# Reading an antibody interface on a bacterial DUF4129 protein

## The target and its site

What is the target? It is a DUF4129 domain-containing protein from Bacteria; the sequence used may be one domain of it. "DUF" marks a domain of unknown function.

Target sequence: MWILTTIGFFSIVQKPRQSGLTIRSRVATDLDRLRTTYLPTLSATVAGAGTDYPYRATVGREEFALALAQIARDITYANFKGEVARRHGHERERTYSKVWGVLQELEGGSS

Where is the site? It is mostly helical surface, with Thr36, Thr37, Tyr38, Glu62, Glu63, Ala65, Leu66, Ala67, Gln70, Arg73, Asp74 and Arg87, bordered by loop residues Ile7, Pro40 and Thr41. Acidic, basic and greasy side chains sit close together.

What is the binder? It is an antibody Fv with a heavy chain (HC) and a light chain (LC), each numbered sequentially from its first residue.

Starting sequence: VH: QVQLVETGGGLVQPGGSLRLSCEASEITISENVMTWVRQAPGKGLEWVSLIADFGSTFLSDSLKGRFTVSRDNSKNTMNLEMNSLRAGDTAVYYCARLDAPTLKYLDVWGQGTTVTVSS VL: AIQLTQSPSSLSASVGDRVTITCQATHDTLRPVNWYQQKPGKAPKLLIYDSSKLQTGVPSRFSGSGFGTTFTFTISSLQPEDIATYFCHQSISFLQIFGPGTKVEIK

Computed backbone of the complex, before any changes:
Amino acid sequence: MWILTTIGFFSIVQKPRQSGLTIRSRVATDLDRLRTTYLPTLSATVAGAGTDYPYRATVGREEFALALAQIARDITYANFKGEVARRHGHERERTYSKVWGVLQELEGGSS
Amino acid sequence: QVQLVETGGGLVQPGGSLRLSCEASEITISENVMTWVRQAPGKGLEWVSLIADFGSTFLSDSLKGRFTVSRDNSKNTMNLEMNSLRAGDTAVYYCARLDAPTLKYLDVWGQGTTVTVSS
Amino acid sequence: AIQLTQSPSSLSASVGDRVTITCQATHDTLRPVNWYQQKPGKAPKLLIYDSSKLQTGVPSRFSGSGFGTTFTFTISSLQPEDIATYFCHQSISFLQIFGPGTKVEIK
Repeated sequence: MWILTTIGFFSIVQKPRQSGLTIRSRVATDLDRLRTTYLPTLSATVAGAGTDYPYRATVGREEFALALAQIARDITYANFKGEVARRHGHERERTYSKVWGVLQELEGGSS
Repeated sequence: QVQLVETGGGLVQPGGSLRLSCEASEITISENVMTWVRQAPGKGLEWVSLIADFGSTFLSDSLKGRFTVSRDNSKNTMNLEMNSLRAGDTAVYYCARLDAPTLKYLDVWGQGTTVTVSS
Repeated sequence: AIQLTQSPSSLSASVGDRVTITCQATHDTLRPVNWYQQKPGKAPKLLIYDSSKLQTGVPSRFSGSGFGTTFTFTISSLQPEDIATYFCHQSISFLQIFGPGTKVEIK
């Protein structure tokens, strides 16, 4: 799963033989905000793991499910990109706008 | 009017077991996020456990292995099973509900049930 | 681990006095703080939610404010029925984190 939220961008997978989930980020502070706001049991951030993502942490499946529900309940903004700019600044907003632009290819028959 | 009523408190010896029950009226426990919070005599509030509306259970780390939270949807109750009780478990035990839209505050509290662990 | 502290731990004030209690979080969780009143022998009662919003039926002399790591609770004019312990609280996922409480008494 990939999620773009007002607190960060995350990749979520279950590794082979893992009972919980691995949450990966491009930016260490994204995992820190996730831990302090939604996932207090998210493990310490591991850096430099030699994978597609430079930062990772682990959490239980049920804790992550509750966090997703709470992220959804916290949606009070009318404009996602505006809220991202307010929390993270315009550089992060521009990056997310490029993702939005790439995803428009789904409308043009990129299927 | 939403009401929560705790029962099952009493005097128990160290190493003993006790089961607390929280019965709800005018809400369905399985549709709500419910908590147990305790307060030792003269002390502050301490979170014990939570059961989510989707059925997952969470306990304070210090209580894992001794306590279990569950619900009985047929009786509209949340339960706390307490085993290997210690003097430090002496407290008033409250059940409380997290606000359904937000899950950010405890909007309904029961009156509590008293557990006393003494030799 | 995220913790809440409160200051003062206790206070004594006269009827009509302005009373202020501070709640401090060790981390900015981006979560609001809630305030509960507990009278002797009674269950806690929600007074303030979402840092500043008054619960239904709560007198307007109670107020709250703050963001980040520092939050305040104020009784604008202390009344005899306000003798209680006041707790701050944050809900973070399944964790319920409480401050240690502030006991308020009348001189």

All structures and effects here are computed from interface models and scores; none is measured. The starting design's placement on the target is too uncertain for its contacts to be read. Each variant is compared with the parent sequence, the best design so far.

## CDR-H2, CDR-H3 and the light-chain loops

What happens with HC D53S/LC D28Y/LC L95M? The edits fall in CDR-H2, CDR-L1 and CDR-L3. Two remove an acidic side chain, and the third swaps one greasy residue for another. The old contacts are unresolved.

Prediction: The variant is inferior by the score, so the parent sequence stays. Its placement is also uncertain, and the contacts don't show which edit matters.

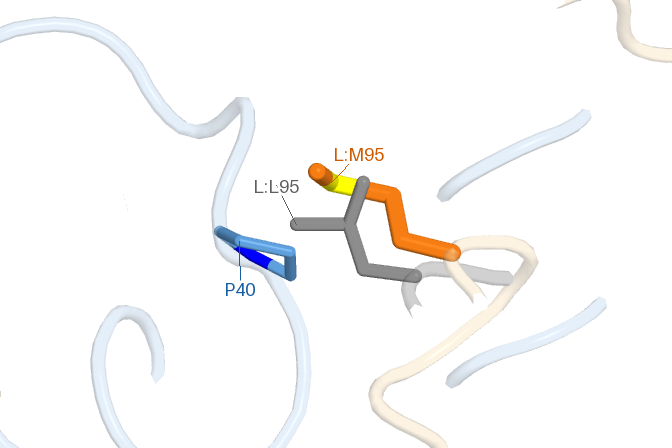
LC L95M beside the target's Pro40, with the old side chain in gray, the new one in orange and the target in blue. The close-ups each come from a single predicted structure, whose polar contacts are dashed; only those that persist from model to model count as bonds in the text.

What happens with HC F54Y/HC S56G/LC L30F? In CDR-H2, Tyr54 adds a hydroxyl to the ring and Gly56 removes a side chain. In CDR-L1, Phe30 brings a ring. The old residues have no readable contacts.

Prediction: The combined effect is negative, and the parent sequence is kept. With no reliable placement for the variant, the cause stays open.

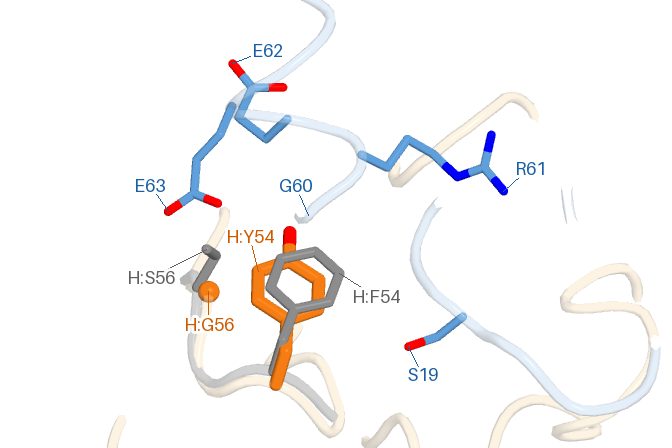
HC F54Y and S56G near the target's Ser19, Gly60, Arg61, Glu62 and Glu63, with the old binder laid onto the new pose.

What happens with HC A100L/HC P101I/LC L30V? Two CDR-H3 residues become larger or more flexible greasy ones, while Leu30 in CDR-L1 is trimmed. Again, the starting contacts can't be read.

Prediction: These edits are expected to be damaging as a set, and none is carried forward. The model is too unsure of the new pose to separate them.

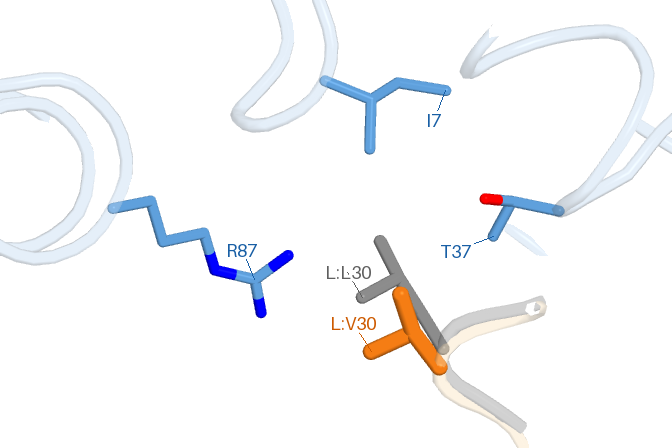
LC L30V near the target's Ile7, Thr37 and Arg87.

What happens with HC D53I alone? This CDR-H2 edit replaces an acidic side chain with a greasy one. What Asp53 touches is still unresolved.

Prediction: By the score, the variant is inferior, and Asp53 stays. Contacts remain unreadable, but losing a negative charge near a site that contains arginines is a plausible reason.

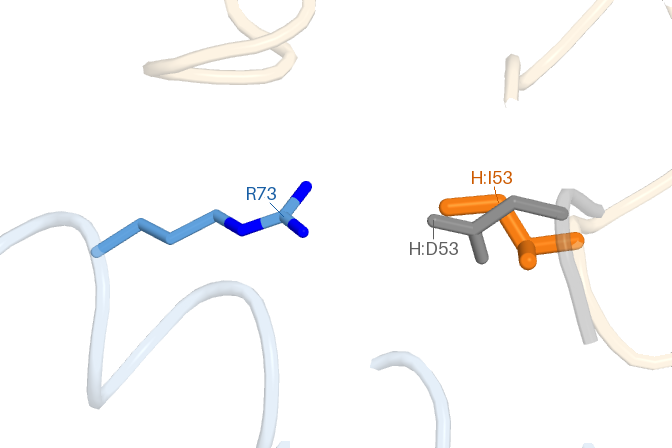
HC D53I near the target's Arg73.

## The tip of CDR-H3 and its neighbors

What happens with HC L103F? In CDR-H3, an aromatic ring replaces a branched greasy chain whose contacts are unresolved.

Prediction: The variant is far superior by the score and becomes the new parent sequence. Phe103 is now modelled against the target's Arg73. The likely reason is that a flat ring packs well along an arginine side chain.

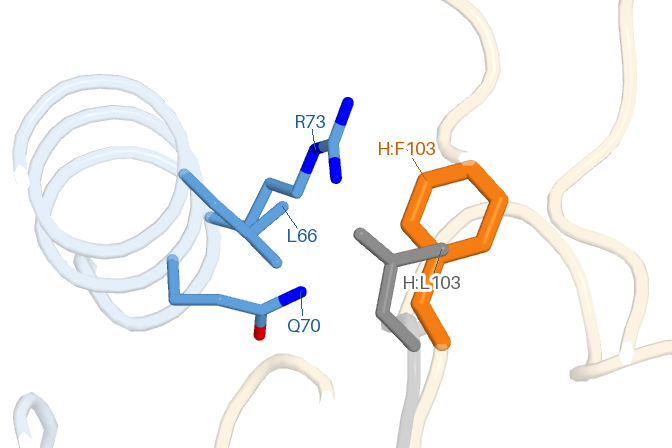
HC L103F near the target's Leu66, Gln70 and Arg73.

What happens with HC S56R/HC F103N/LC R31Y? In the parent sequence, Ser56 hydrogen-bonds to Glu62 and rests against it, and Phe103 covers Arg73. In CDR-L1, Arg31 pairs its charge with Asp74, packs on Tyr38 and hydrogen-bonds to the backbone of Thr37.

Prediction: The set is strongly damaging, and the parent sequence stands. A trustworthy placement is lost. Tyr31 can't supply the positive charge that faced Asp74, though the three edits can't be told apart.

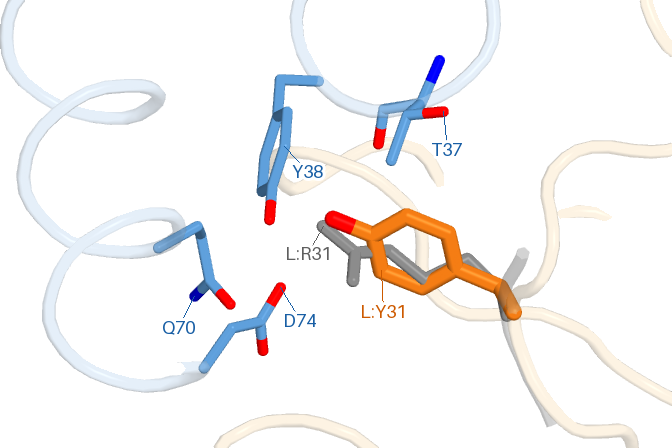
LC R31Y near the target's Thr37, Tyr38, Gln70 and Asp74, with the variant laid onto the earlier design's pose.

What happens with HC S56Q alone? The old serine makes its hydrogen bond and close contact at Glu62. Glutamine is also polar, but longer.

Prediction: The predicted effect is strongly negative, so Ser56 remains. The variant has no dependable pose. Since polarity is kept, the added length is the likelier problem.

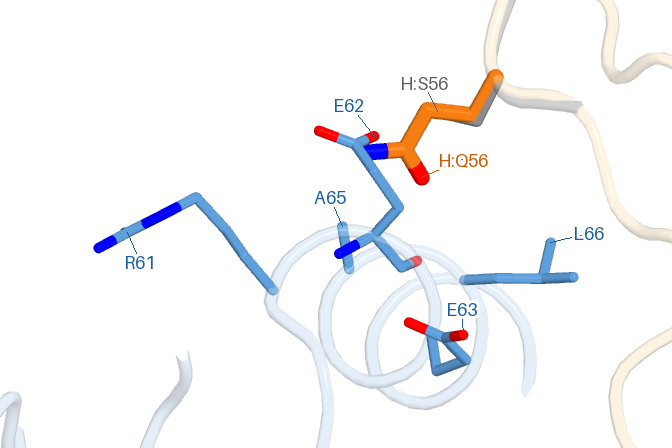
HC S56Q near the target's Arg61, Glu62, Glu63, Ala65 and Leu66, with the variant laid onto the earlier design's pose.

## CDR-L3 and the surrounding loops

What happens with LC I92L? In CDR-L3, Ile92 packs on the target's Pro40. Leucine has the same size but branches at a different point.

Prediction: The variant is inferior by the score and is not adopted. Leu92 keeps Pro40 and adds Thr37, but Ser93 loses Leu66 and Phe94 loses Thr41. The changed shape may disturb its neighbors.

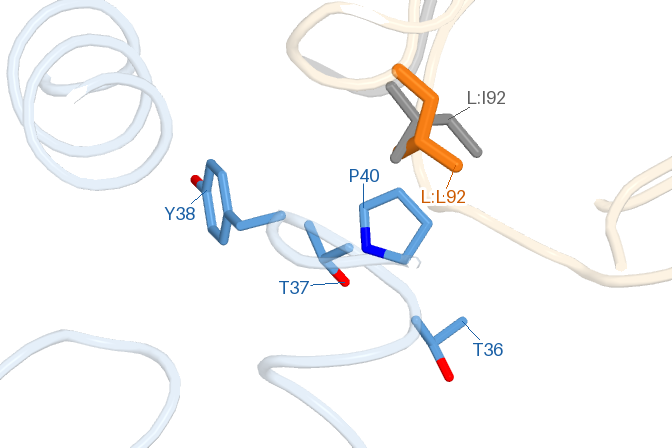
LC I92L near the target's Thr36, Thr37, Tyr38 and Pro40.

What happens with HC S56Y/HC P101R/HC F103A? Ser56 bonds to and packs on Glu62, Pro101 only grazes Arg73, and Phe103 packs on Arg73.

Prediction: Together the edits are predicted to be damaging, and the parent sequence holds. Tyr56 reaches Glu62 and Ala65, Arg101 finds no lasting partner, and Ala103 merely skims Gln70 and Arg73. HC Phe54 gains Ala69, and LC Ser93 trades Leu66 for Tyr38 and Ala67. HC Phe58 loses Glu62, and LC Thr29 loses its backbone hydrogen bond to Thr37. Alanine is probably too small to cover Arg73 as phenylalanine does.

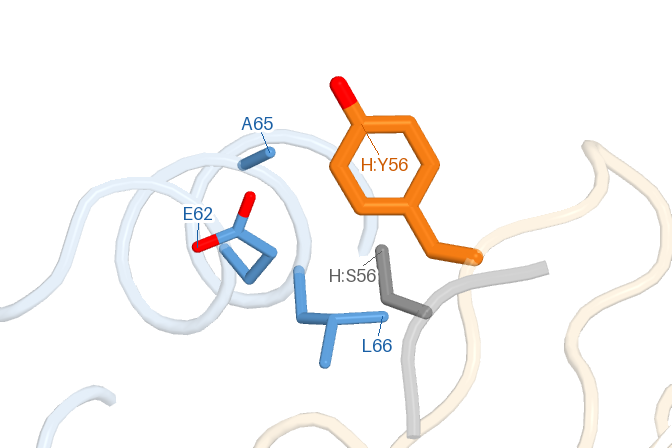
HC S56Y near the target's Glu62, Ala65 and Leu66.

What happens with HC F103I/HC K104S/LC L95R? The parent sequence has Phe103 on Arg73, Lys104 in a salt bridge with Asp74, and Leu95 against Pro40.

Prediction: The outcome is far inferior by the score, and all three old residues are retained. The pose becomes unreliable. Serine carries no charge to pair with Asp74, which may contribute, but no edit is isolated.

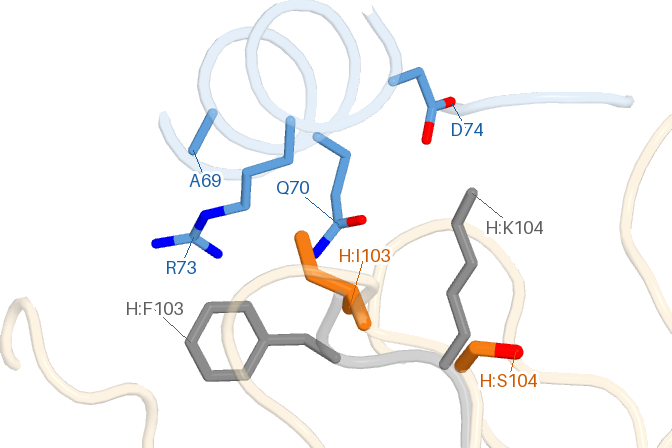
HC F103I and K104S near the target's Ala69, Gln70, Arg73 and Asp74, with the variant laid onto the earlier design's pose.

What happens with HC F58P/LC I92L/LC F94W? Phe58, in CDR-H2, packs on Glu62, Glu63 and Leu66. Ile92 sits on Pro40, while Phe94 touches Thr41, Glu63 and Leu66.

Prediction: A heavily negative effect is predicted, and the parent sequence is unchanged. No firm contacts survive in the model. Proline lacks the ring that Phe58 lays on the target, one possible cause among three edits.

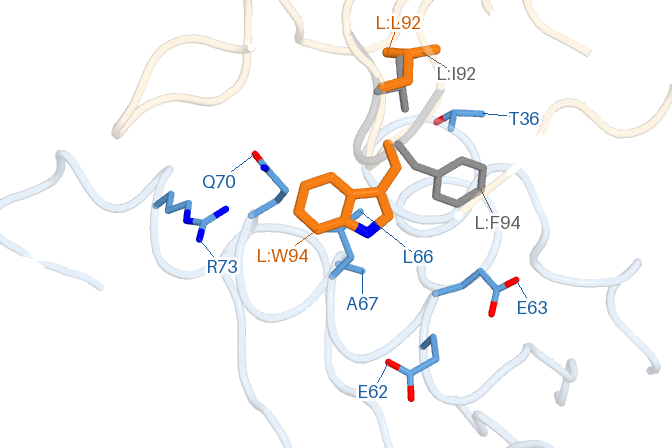
LC F94W and I92L near the target's Thr36, Glu62, Glu63, Leu66, Ala67, Gln70 and Arg73, with the variant laid onto the earlier design's pose.

## Asp53 and the residues around it

What happens with HC D53Y alone? With contacts now readable, Asp53 is seen forming a salt bridge with the target's Arg73.

Prediction: This edit is expected to be severely damaging, so aspartate stays. The variant no longer has a confident placement. Tyrosine has no negative charge to offer Arg73, which probably matters.

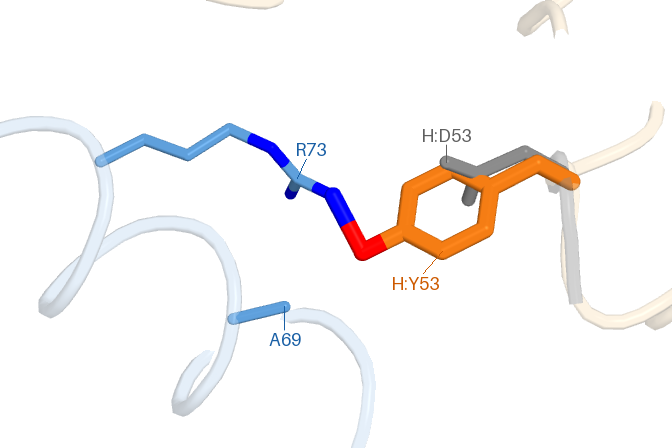
HC D53Y near the target's Ala69 and Arg73.

What happens with HC D53N/HC F54L/LC L95F? Asp53 pairs with Arg73, Phe54 packs on Leu66, and Leu95 packs on Pro40. Asparagine is close to aspartate in size but is uncharged.

Prediction: The variant scores as far inferior and is set aside. Its contacts can't be read. Loss of charge at residue 53 is a reasonable suspect, though the other two edits may share the blame.

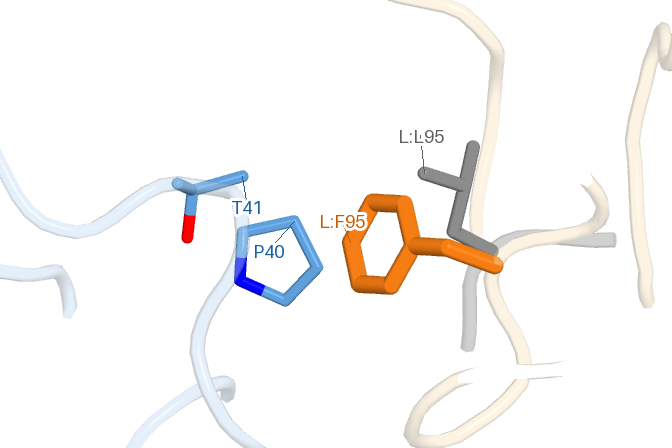
LC L95F near the target's Pro40 and Thr41.

## CDR-H3 and the light chain across the helices

What happens with HC P101R/LC H27Q/LC F94L? Pro101 makes only slight contact with Arg73. His27, in CDR-L1, packs on Thr36, and Phe94 covers Thr41, Glu63 and Leu66.

Prediction: The set is advantageous, and all three edits enter the parent sequence. Yet the edited positions touch less: Arg101 has no stable contact, Gln27 just brushes Thr36, and Leu94 keeps only Glu63. Elsewhere, the backbone of HC Phe103 hydrogen-bonds to Gln70, and LC Arg31 and Ile92 both reach Thr37. Those gains may explain the result, but the credit can't be divided.

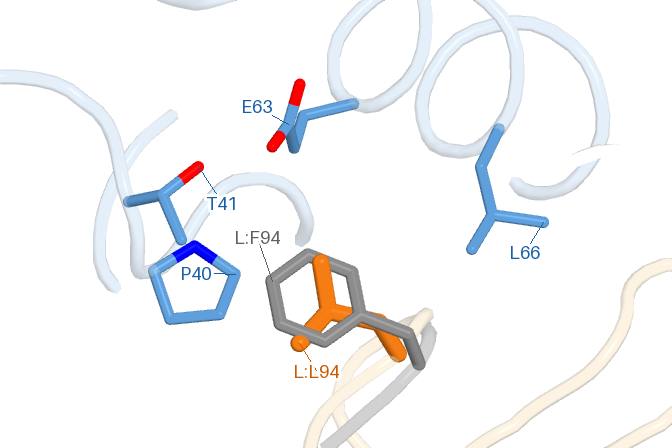
LC F94L near the target's Pro40, Thr41, Glu63 and Leu66.

What happens with HC F54L/HC F103Y/LC L30Y? Phe54 packs on Ala65 and Leu66. Phe103 lies on Arg73 and makes its backbone hydrogen bond to Gln70. Leu30 packs on Thr37.

Prediction: A large negative effect is predicted, and the parent sequence stays. The new pose is not reliable. Tyr30 is bulkier than leucine and may not fit beside Thr37, but the edits were made together.

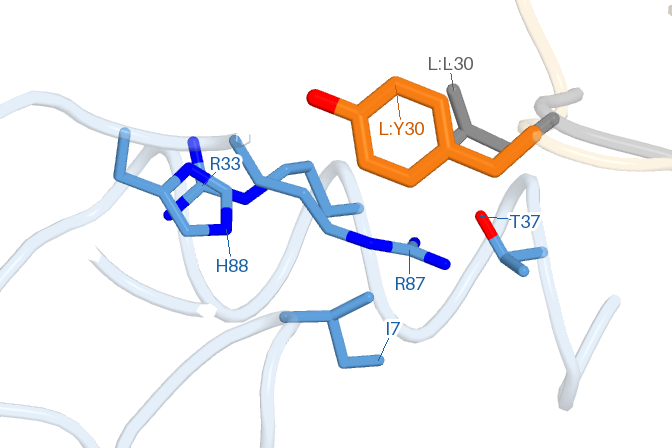
LC L30Y near the target's Ile7, Arg33, Thr37, Arg87 and His88.

What happens with HC S56L/HC F103Y/LC L94F? Ser56 bonds to and packs on Glu62, Phe103 contacts Arg73 and Gln70 as before, and Leu94 packs on Glu63.

Prediction: The variant is far inferior by the score, and none of it is kept. Leu56 still packs on Glu62 but has no hydrogen bond, and Tyr103 keeps Arg73 but loses Gln70. Phe94 spreads over Pro40, Thr41, Glu63 and Leu66. HC Phe54 exchanges Ala65 for Ala69, and LC Arg31 gains a hydrogen bond to Thr37's backbone. The lost hydrogen bonds may count, but the contacts don't account for so large a drop.

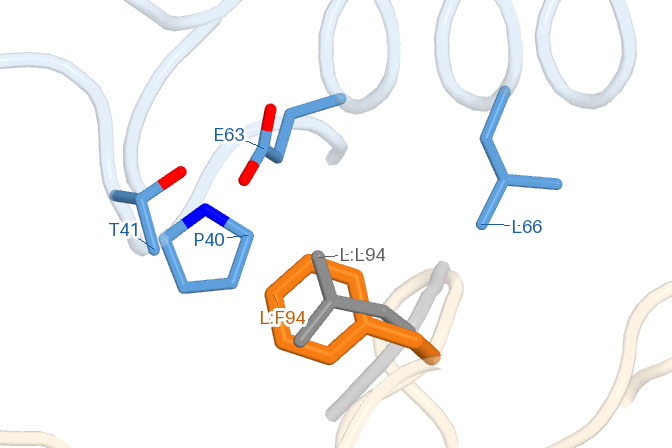
LC L94F near the target's Pro40, Thr41, Glu63 and Leu66.

What happens with HC S56A/HC F103H/LC S51T? Ser56 and Phe103 hold the same contacts as before. Ser51, in CDR-L2, has no lasting contact with the target.

Prediction: The effect is positive, and the three edits are carried forward together. Ala56 still packs on Glu62 without the hydrogen bond, and Thr51 remains without a stable contact. His103 packs on Arg73 and hydrogen-bonds to it. The backbones of HC Arg101 and Thr102 now bond to Arg73 and Gln70. Histidine is both aromatic and polar, which may suit Arg73, though the gain belongs to the set.

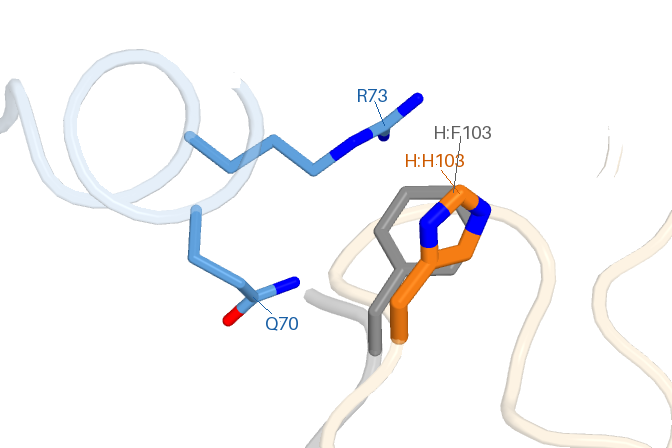
HC F103H near the target's Gln70 and Arg73.

What happens with HC H103Y/HC K104R/LC I92F? His103 packs on and hydrogen-bonds to Arg73, Lys104 pairs with Asp74, and Ile92 packs on Thr37, Tyr38 and Pro40.

Prediction: The combination is strongly damaging, and the parent sequence is retained. All three new residues keep the contacts of the old ones. Nearby, LC Arg31 stops packing on Tyr38, and LC Ser93 swaps its hydrogen bond to Tyr38's backbone for bonding and packing at Gln70. The larger Phe92 may crowd these neighbors, but the contacts explain the drop only in part.

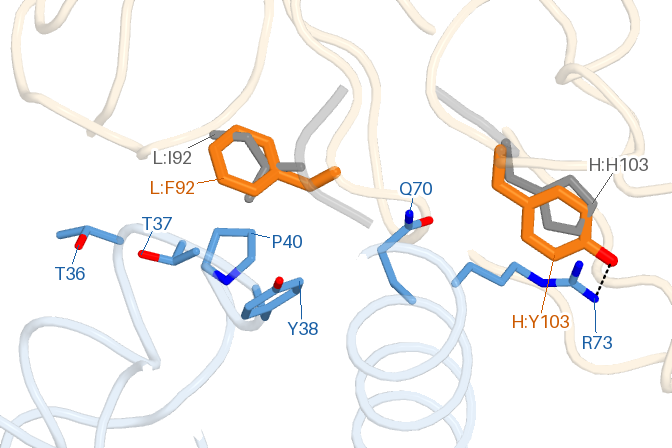
LC I92F and HC H103Y near the target's Thr36, Thr37, Tyr38, Pro40, Gln70 and Arg73.

## The complete interface

Which design ranks best overall? It is the variant that brought in HC S56A/HC F103H/LC S51T, on top of the edits already carried forward. It is far superior to the starting design by the score, with moderate confidence in its modelled interface.

Final sequence: VH: QVQLVETGGGLVQPGGSLRLSCEASEITISENVMTWVRQAPGKGLEWVSLIADFGATFLSDSLKGRFTVSRDNSKNTMNLEMNSLRAGDTAVYYCARLDARTHKYLDVWGQGTTVTVSS VL: AIQLTQSPSSLSASVGDRVTITCQATQDTLRPVNWYQQKPGKAPKLLIYDTSKLQTGVPSRFSGSGFGTTFTFTISSLQPEDIATYFCHQSISLLQIFGPGTKVEIK

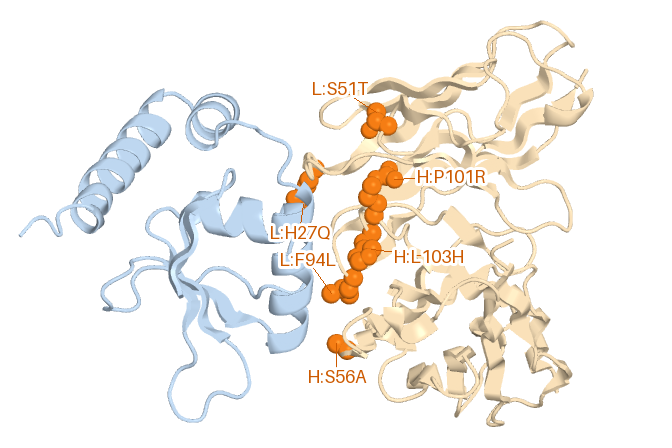
The whole final complex, with the target in pale blue, the binder in pale orange and the side chains that differ from the start as orange spheres.

## What this target wants from a binder

Which positions carry the heavy-chain side? The predictions favor an aromatic residue at HC 103, over Arg73. Phenylalanine is superior to leucine on its own, and histidine does well in company. Tyrosine appears only in inferior sets, so a ring alone is no guarantee. Phe54 and Phe58 cover the greasy and acidic patch around Leu66, and their replacements fare badly only in combinations. Lys104 supplies positive charge for Asp74. Arginine keeps that pairing, but in an inferior set.

What suits HC 53 and 56? Aspartate is favored at 53: isoleucine and tyrosine are each damaging alone. Its salt bridge with Arg73 appears in an earlier model but not among the final contacts, so its role is less certain. Position 56 seems to want a small residue near Glu62. Glutamine alone is damaging, and larger residues appear only in inferior sets, but so does glycine.

What suits the light chain? The predictions favor Ile92 against Thr37, Tyr38 and Pro40, since leucine alone is inferior. Arg31 offers charge to Asp74, and Leu95 packs on Pro40; their replacements were tested only in groups. Leu94 does well in company, while bulkier rings there sit in inferior sets.

What is best avoided? The predictions speak against removing the charge at HC 53, lengthening HC 56 and reshaping LC 92. They also caution against judging by contacts alone, because variants that keep most of them can still score far worse.